# Shaping an antibody interface against toxin HicA

The starting design is an antibody Fv of 234 residues, modelled against a face of the toxin HicA that is rich in lysine and arginine.

Target sequence: MRKLRDIKGREVVKAFMKTGGVKRKGKGDHINIKMPNGQIITIPESKKIKIGLLKAAIRKAGLTEEEFIELL

Starting design: VH: QVQLVQSGAEVKKPGASVKVSCKGSGYTITDHDLHWVRQAPGQRLEWIGEILPDFGVGYYNQKFKGRVTLTVDISASTAYMELSSLRSEDTAVYYCARYYKDSDYLSYFDVWGQGTLVTVSS VL: DVVMTQSPLSLPVTPGEPASISCRSSQSLVDDGGKIYLNWYLQKPGQSPQLLIYGASNRFSGVPDRFSGSGSGTDFTLKISRVEAEDVGVYYCMQDLETPFTFGQGTKVEIK

Residues are numbered sequentially along each chain, not by an antibody scheme. Heavy-chain CDR-H2 lies along the target helix running from R10 to K18, while light-chain CDR-L3 pairs backbone to backbone with the target strand at K23 and K25. CDR-L1 and CDR-H3 reach the stretch from target K25 to D29. Salt bridges link heavy-chain D33 and D54 to target R10, heavy-chain E50 to target K23, and light-chain D96 to target K25.

Structures and outcomes alike are computed rather than measured, with each effect judged by comparing predicted interfaces. Every round alters the working design, meaning the best variant so far.

## The strand and the helix

Round 1 combines heavy-chain S107N with light-chain L97F. The serine only grazes target K25, while the leucine rests against target R24 and shares a backbone hydrogen bond with K25. The prediction for this pair is impaired binding, so the starting design stays. The variant cannot be placed reliably on the target, which leaves no contacts to show which substitution is responsible.

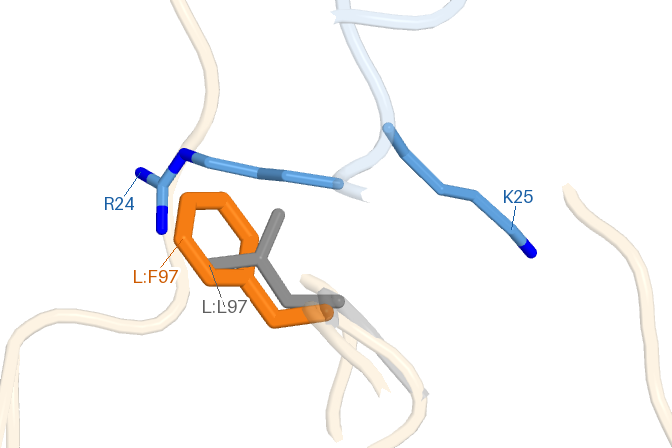
Light-chain L97F laid onto the earlier pose near target R24 and K25, with the old side chain gray, the new one orange and target residues blue. In every panel, a dashed line is a polar contact in that particular model; some don't hold up in repeat predictions, and the text doesn't count them.

Round 2 makes heavy-chain F55L/V57F. On the target, the phenylalanine touches K8, R10 and E11, and the valine touches K14. With both substitutions, the expected result is a large improvement in binding, and the variant becomes the working design.

Heavy-chain L55 now lies against target R10, E11 and K14, and its backbone hydrogen-bonds to K14. Heavy-chain F57 spans target K14, M17 and K18, and light-chain Q27 gains a hydrogen bond to target R24. Lysine has a long hydrocarbon stem beneath its charge, so a helix bearing lysines and a methionine can accommodate an aromatic ring. Fuller coverage of that surface probably explains the gain, though neither substitution is tested alone.

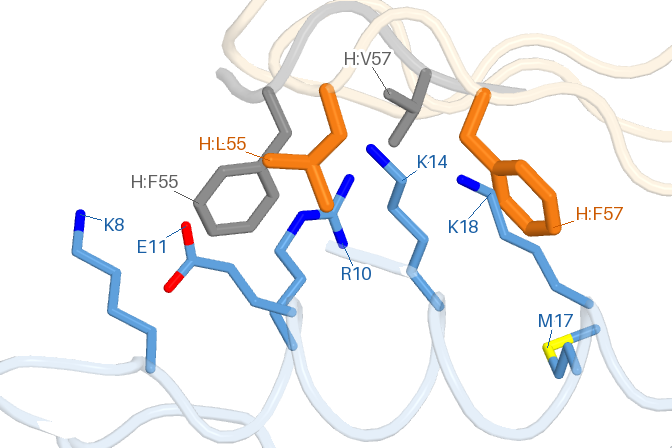
Heavy-chain F55L/V57F with target K8, R10, E11, K14, M17 and K18.

Round 3 pairs heavy-chain Y59F with light-chain D31Y. The original tyrosine contacts target M17, and the aspartate contacts target G26. Modelled engagement is reduced relative to the working design, and the pair is dropped. Both new residues keep those contacts, and heavy-chain F59 adds target K14, but light-chain L97 and E98 lose their packing against target K25 and V22, respectively. A looser fit along the strand may be the cost.

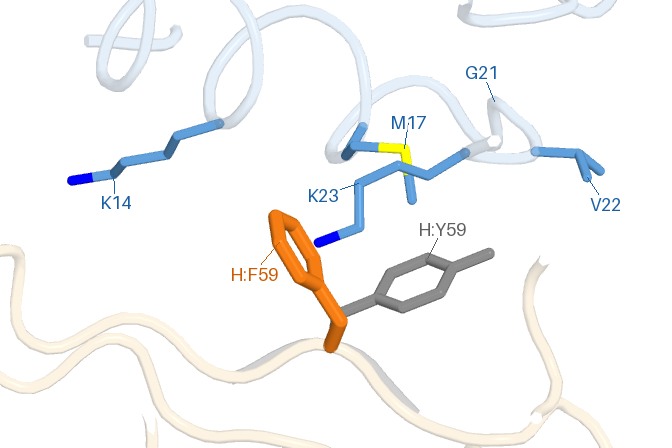
Heavy-chain Y59F with target K14, M17, G21, V22 and K23.

## Around target K25 and R10

In round 4, consider light-chain D96N. The aspartate forms a salt bridge with target K25 and also hydrogen-bonds to it through the backbone. The substitution is predicted to worsen binding sharply and is set aside. No dependable pose emerges. Since asparagine is nearly the same size as aspartate, the likely cause is the loss of the carboxylate beside the lysine.

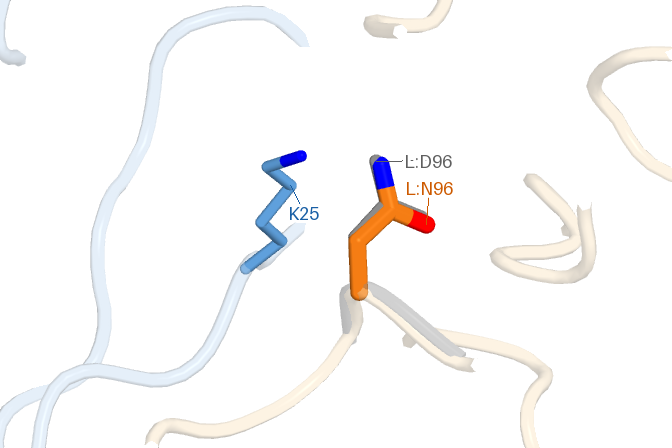
Light-chain D96N laid onto the earlier pose beside target K25.

Round 5 tries light-chain Y37W/D96N, replacing that same aspartate along with a tyrosine that leans on target K25. Compared with the working design, this variant shows a large loss of predicted affinity and is not kept. The antibody sits differently, with light-chain W37 against target G28 and D29 and light-chain N96 making no lasting contact. The larger ring evidently does not make up for the missing aspartate.

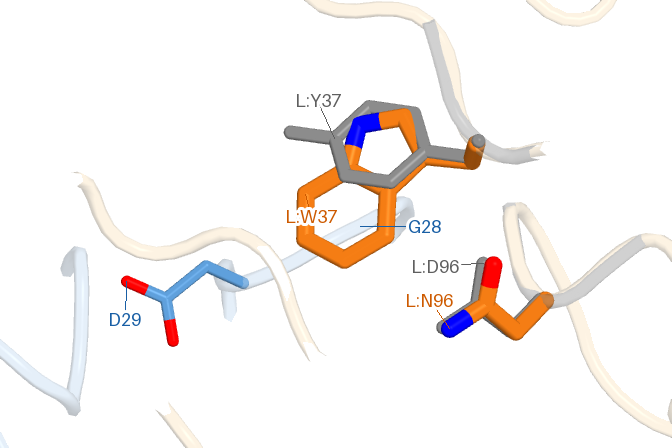
Light-chain Y37W/D96N near target G28 and D29, with the old binder laid onto the new pose.

Round 6 joins heavy-chain Y99H to light-chain G33Y. The original tyrosine hydrogen-bonds to target K25, and the glycine just brushes target K27. In the prediction, the pair seems to diminish affinity greatly, so it is discarded.

Light-chain Y33 settles against target K27, but heavy-chain H99 has no stable partner. The pose shifts, and the light chain loses contacts with target K25 and G26. Histidine may be too short to replace the tyrosine's hydrogen bond, or the loop may need the flexibility of glycine.

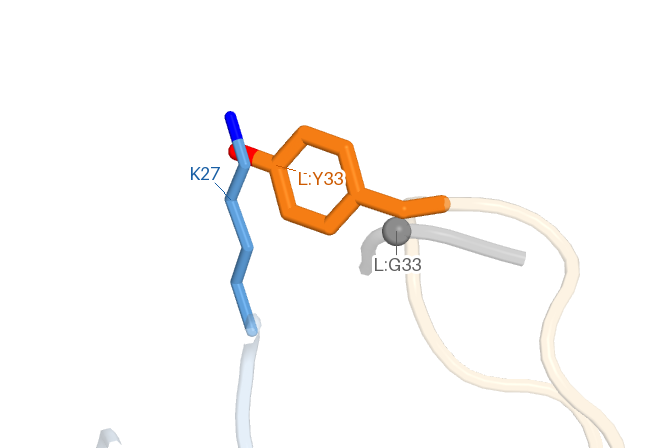
Light-chain G33Y beside target K27.

Round 7 makes heavy-chain D54Q, at an aspartate that forms a salt bridge with target R10. Computed binding is severely impaired, and the aspartate stays. There is no trustworthy pose to inspect, but a longer, neutral amide is plausibly a poor replacement for a carboxylate paired with arginine.

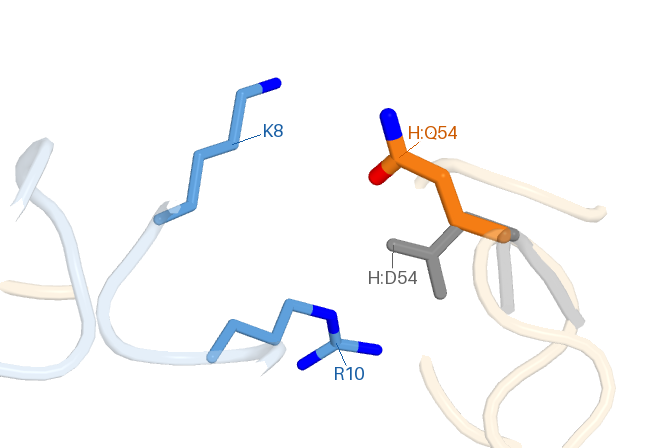
Heavy-chain D54Q laid onto the earlier pose near target K8 and R10.

Round 8 tests light-chain D96W, again replacing the salt-bridge partner of target K25. Were the antibody to take this on, the predicted result would be a large loss of binding, so the working design is unchanged. The variant finds no convincing placement. Both a small amide and a bulky ring fare badly here, which suggests that the site favors a compact acid.

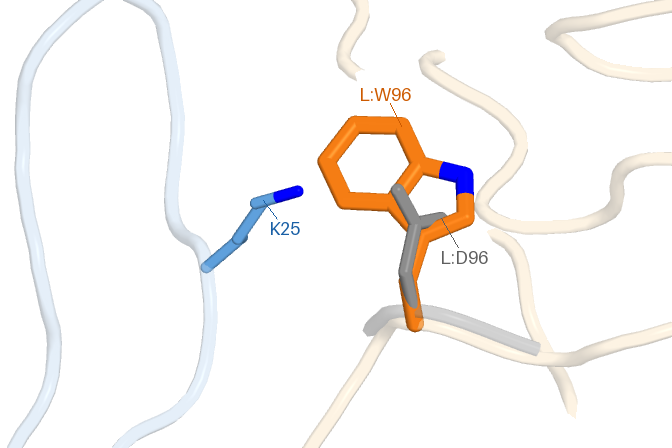
Light-chain D96W laid onto the earlier pose beside target K25.

## From target K25 to the neighboring loop

Round 9 introduces light-chain Y37W/F101Y. The tyrosine lies against target K25, while the phenylalanine has no consistent contact with the target. Predicted engagement improves on the working design, and both substitutions are carried forward.

Light-chain W37 still covers target K25, and light-chain Y101, with its added hydroxyl, hydrogen-bonds to that lysine. Nearby, light-chain D32 gains a hydrogen bond to target N32, and light-chain K35 bonds to the target backbone at G26 and G28. The salt bridge from light-chain D96 to target K25 disappears, although their hydrogen bond remains. The richer polar network probably outweighs that loss, with the credit belonging to the pair.

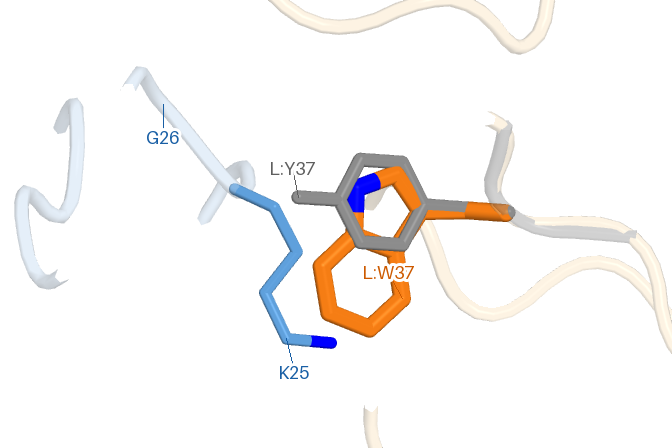
Light-chain Y37W with target K25 and G26.

For round 10, take heavy-chain Y105S with the light-chain reversion W37Y. The heavy-chain tyrosine covers target G28 and D29, and the tryptophan covers target K25. The combination worsens modelled binding and is rejected.

Heavy-chain S105 scarcely reaches target G28. Light-chain Y37 still touches target K25, and the salt bridge from light-chain D96 returns, but the hydrogen bonds from light-chain D32 and K35 vanish. Either their loss or the poorer coverage of the target loop could account for the decline.

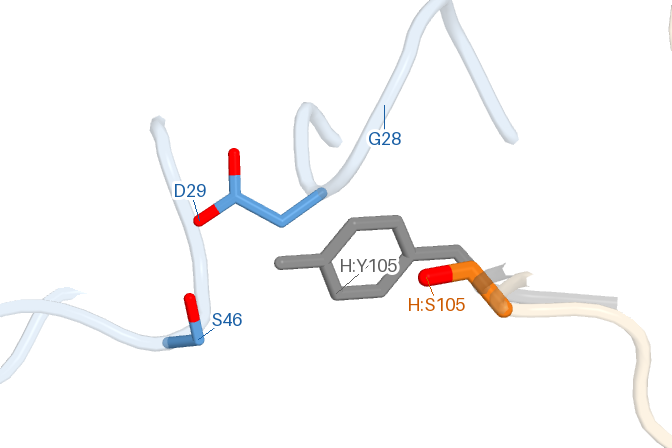
Heavy-chain Y105S with target G28, D29 and S46.

Round 11 makes heavy-chain Y105H alone, changing the same ring over target G28 and D29. Against the working design, the variant shows about the same predicted affinity, and tyrosine is retained. Histidine keeps the contact with target G28 but not D29, and light-chain L97 stops packing against target K25. A smaller ring appears to be enough at this loop.

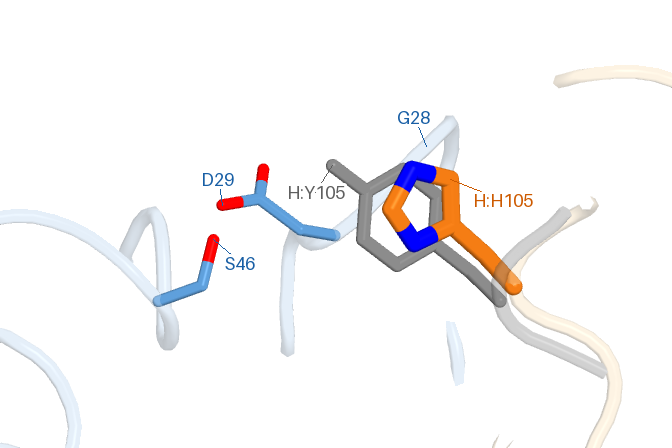
Heavy-chain Y105H with target G28, D29 and S46.

## The helix face and the light-chain loops

Round 12 tests heavy-chain L52W, where the leucine makes only glancing contact with target R10. The substitution seems to enhance computed affinity and joins the working design.

The tryptophan stretches across target R10, V13, K14 and M17. Heavy-chain Y59 gains a hydrogen bond to the backbone of target G21, while light-chain L97 gives up its packing against target K25. The broad indole probably helps by covering nonpolar surface on successive helical turns that leucine cannot reach.

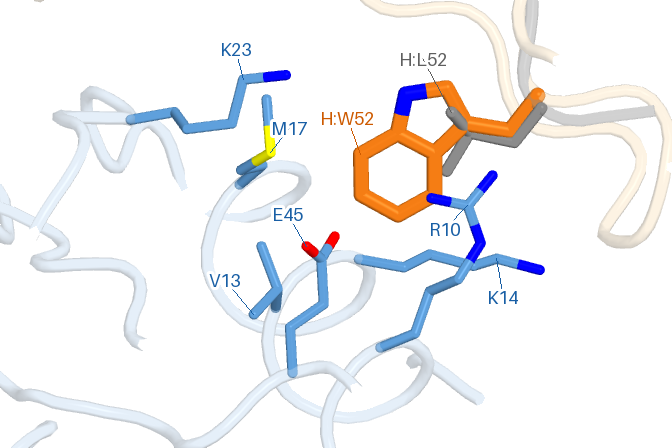
Heavy-chain L52W with target R10, V13, K14, M17, K23 and E45.

Round 13 combines heavy-chain W52I with light-chain D96W. This replaces the ring spanning the helix and the aspartate whose backbone hydrogen-bonds to target K25. The prediction is greatly impaired binding, and neither substitution is kept.

Heavy-chain I52 touches only target R10. Heavy-chain D54 loses its salt bridge to that arginine, and heavy-chain L55 loses its hold on target K14. Light-chain W96 preserves the backbone hydrogen bond. The reduced helix coverage probably hurts, but light-chain D96W is damaging by itself in round 8, so both may contribute.

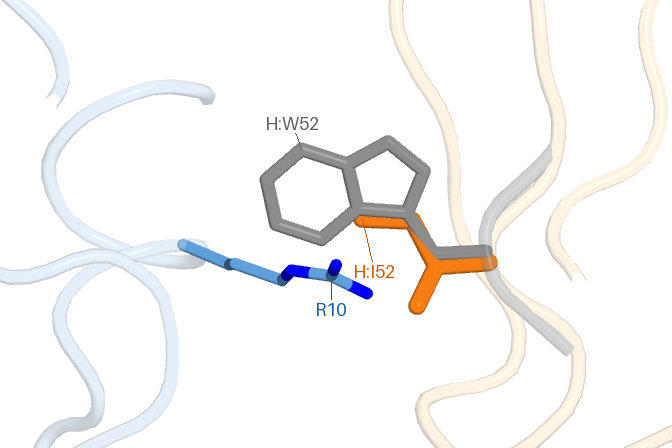
Heavy-chain W52I near target R10, with the old binder laid onto the new pose.

Round 14 removes two acids through heavy-chain D104S and light-chain D96N. The first has no persistent target contact, and the second makes the backbone hydrogen bond to target K25. Adopting them would bring a large loss of predicted binding, so the working design stands.

The pose shifts, and neither new residue holds a contact. Heavy-chain Y99 and light-chain Y101 lose their hydrogen bonds to target K25, as does heavy-chain L55 to target K14. Together with round 4, this suggests that light-chain D96 helps organize the lysine's surroundings even without a direct salt bridge, though an effect of heavy-chain D104S cannot be excluded.

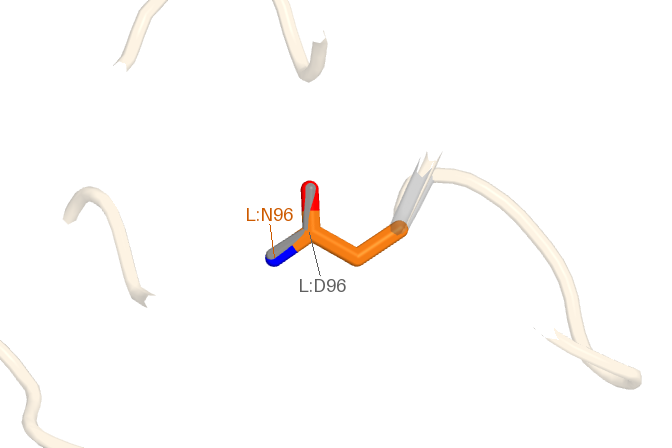
Light-chain D96N with the old binder laid onto the new pose and no target residue close enough to draw.

Round 15 makes light-chain S28Q/W37D. The serine lightly touches target R24, and the tryptophan rests on target K25. Modelled engagement is comparable to that of the working design, which is retained.

Light-chain Q28 remains at the fringe, while light-chain D37 lies against target K25 and forms a salt bridge with it. Light-chain D96 trades its backbone hydrogen bond for a salt bridge to the same lysine, and heavy-chain Y99 loses its hydrogen bond there. Added charge pairing may roughly offset the loss of the ring and those bonds.

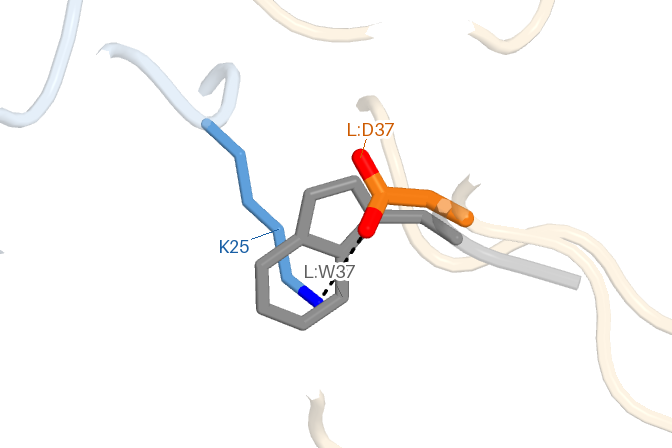
Light-chain W37D beside target K25.

## What HicA wants from a binder

The best design overall comes from round 12 and carries heavy-chain L52W/F55L/V57F and light-chain Y37W/F101Y. It is predicted to bind far better than the start, and its interface is modelled with confidence.

Final design: VH: QVQLVQSGAEVKKPGASVKVSCKGSGYTITDHDLHWVRQAPGQRLEWIGEIWPDLGFGYYNQKFKGRVTLTVDISASTAYMELSSLRSEDTAVYYCARYYKDSDYLSYFDVWGQGTLVTVSS VL: DVVMTQSPLSLPVTPGEPASISCRSSQSLVDDGGKIWLNWYLQKPGQSPQLLIYGASNRFSGVPDRFSGSGSGTDFTLKISRVEAEDVGVYYCMQDLETPYTFGQGTKVEIK

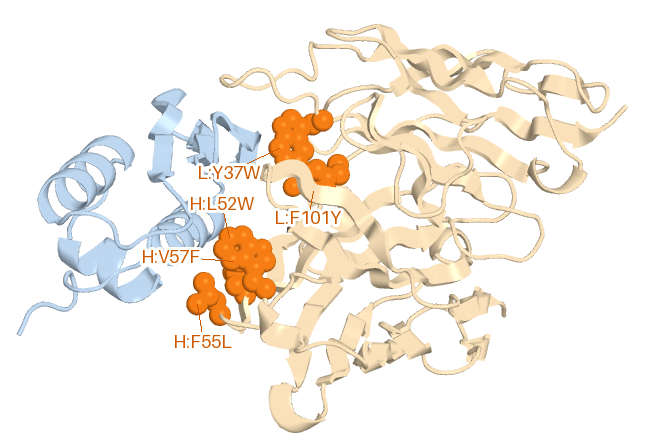
The whole final complex, with the target pale blue, the binder pale orange and side chains that differ from the start as orange spheres.

On the target helix, the predictions favor broad nonpolar coverage of V13, M17 and the stems of R10, K14 and K18. Heavy-chain W52 supplies this together with the L55 and F57 pair. They also favor keeping heavy-chain D54 as an acidic partner for target R10.

On the strand, the predictions favor surrounding target K25 with light-chain D96 and the hydrogen-bonding tyrosines at heavy-chain 99 and light-chain 101, while light-chain L97 and T99 maintain the backbone pairing. There is more freedom at light-chain 37, where designs with tryptophan or aspartate fare similarly, and at heavy-chain 105, where either tyrosine or histidine serves.

The clearest things to avoid are replacing light-chain D96, which accompanies a large predicted loss every time, and exchanging heavy-chain D54 for a neutral amide. New aromatic rings at light-chain 31, 33 and 97 also appear only in poorer variants, though always alongside another substitution. Overall, the predictions favor added bulk where it covers the helix and leaves the polar partners of target R10 and K25 in place.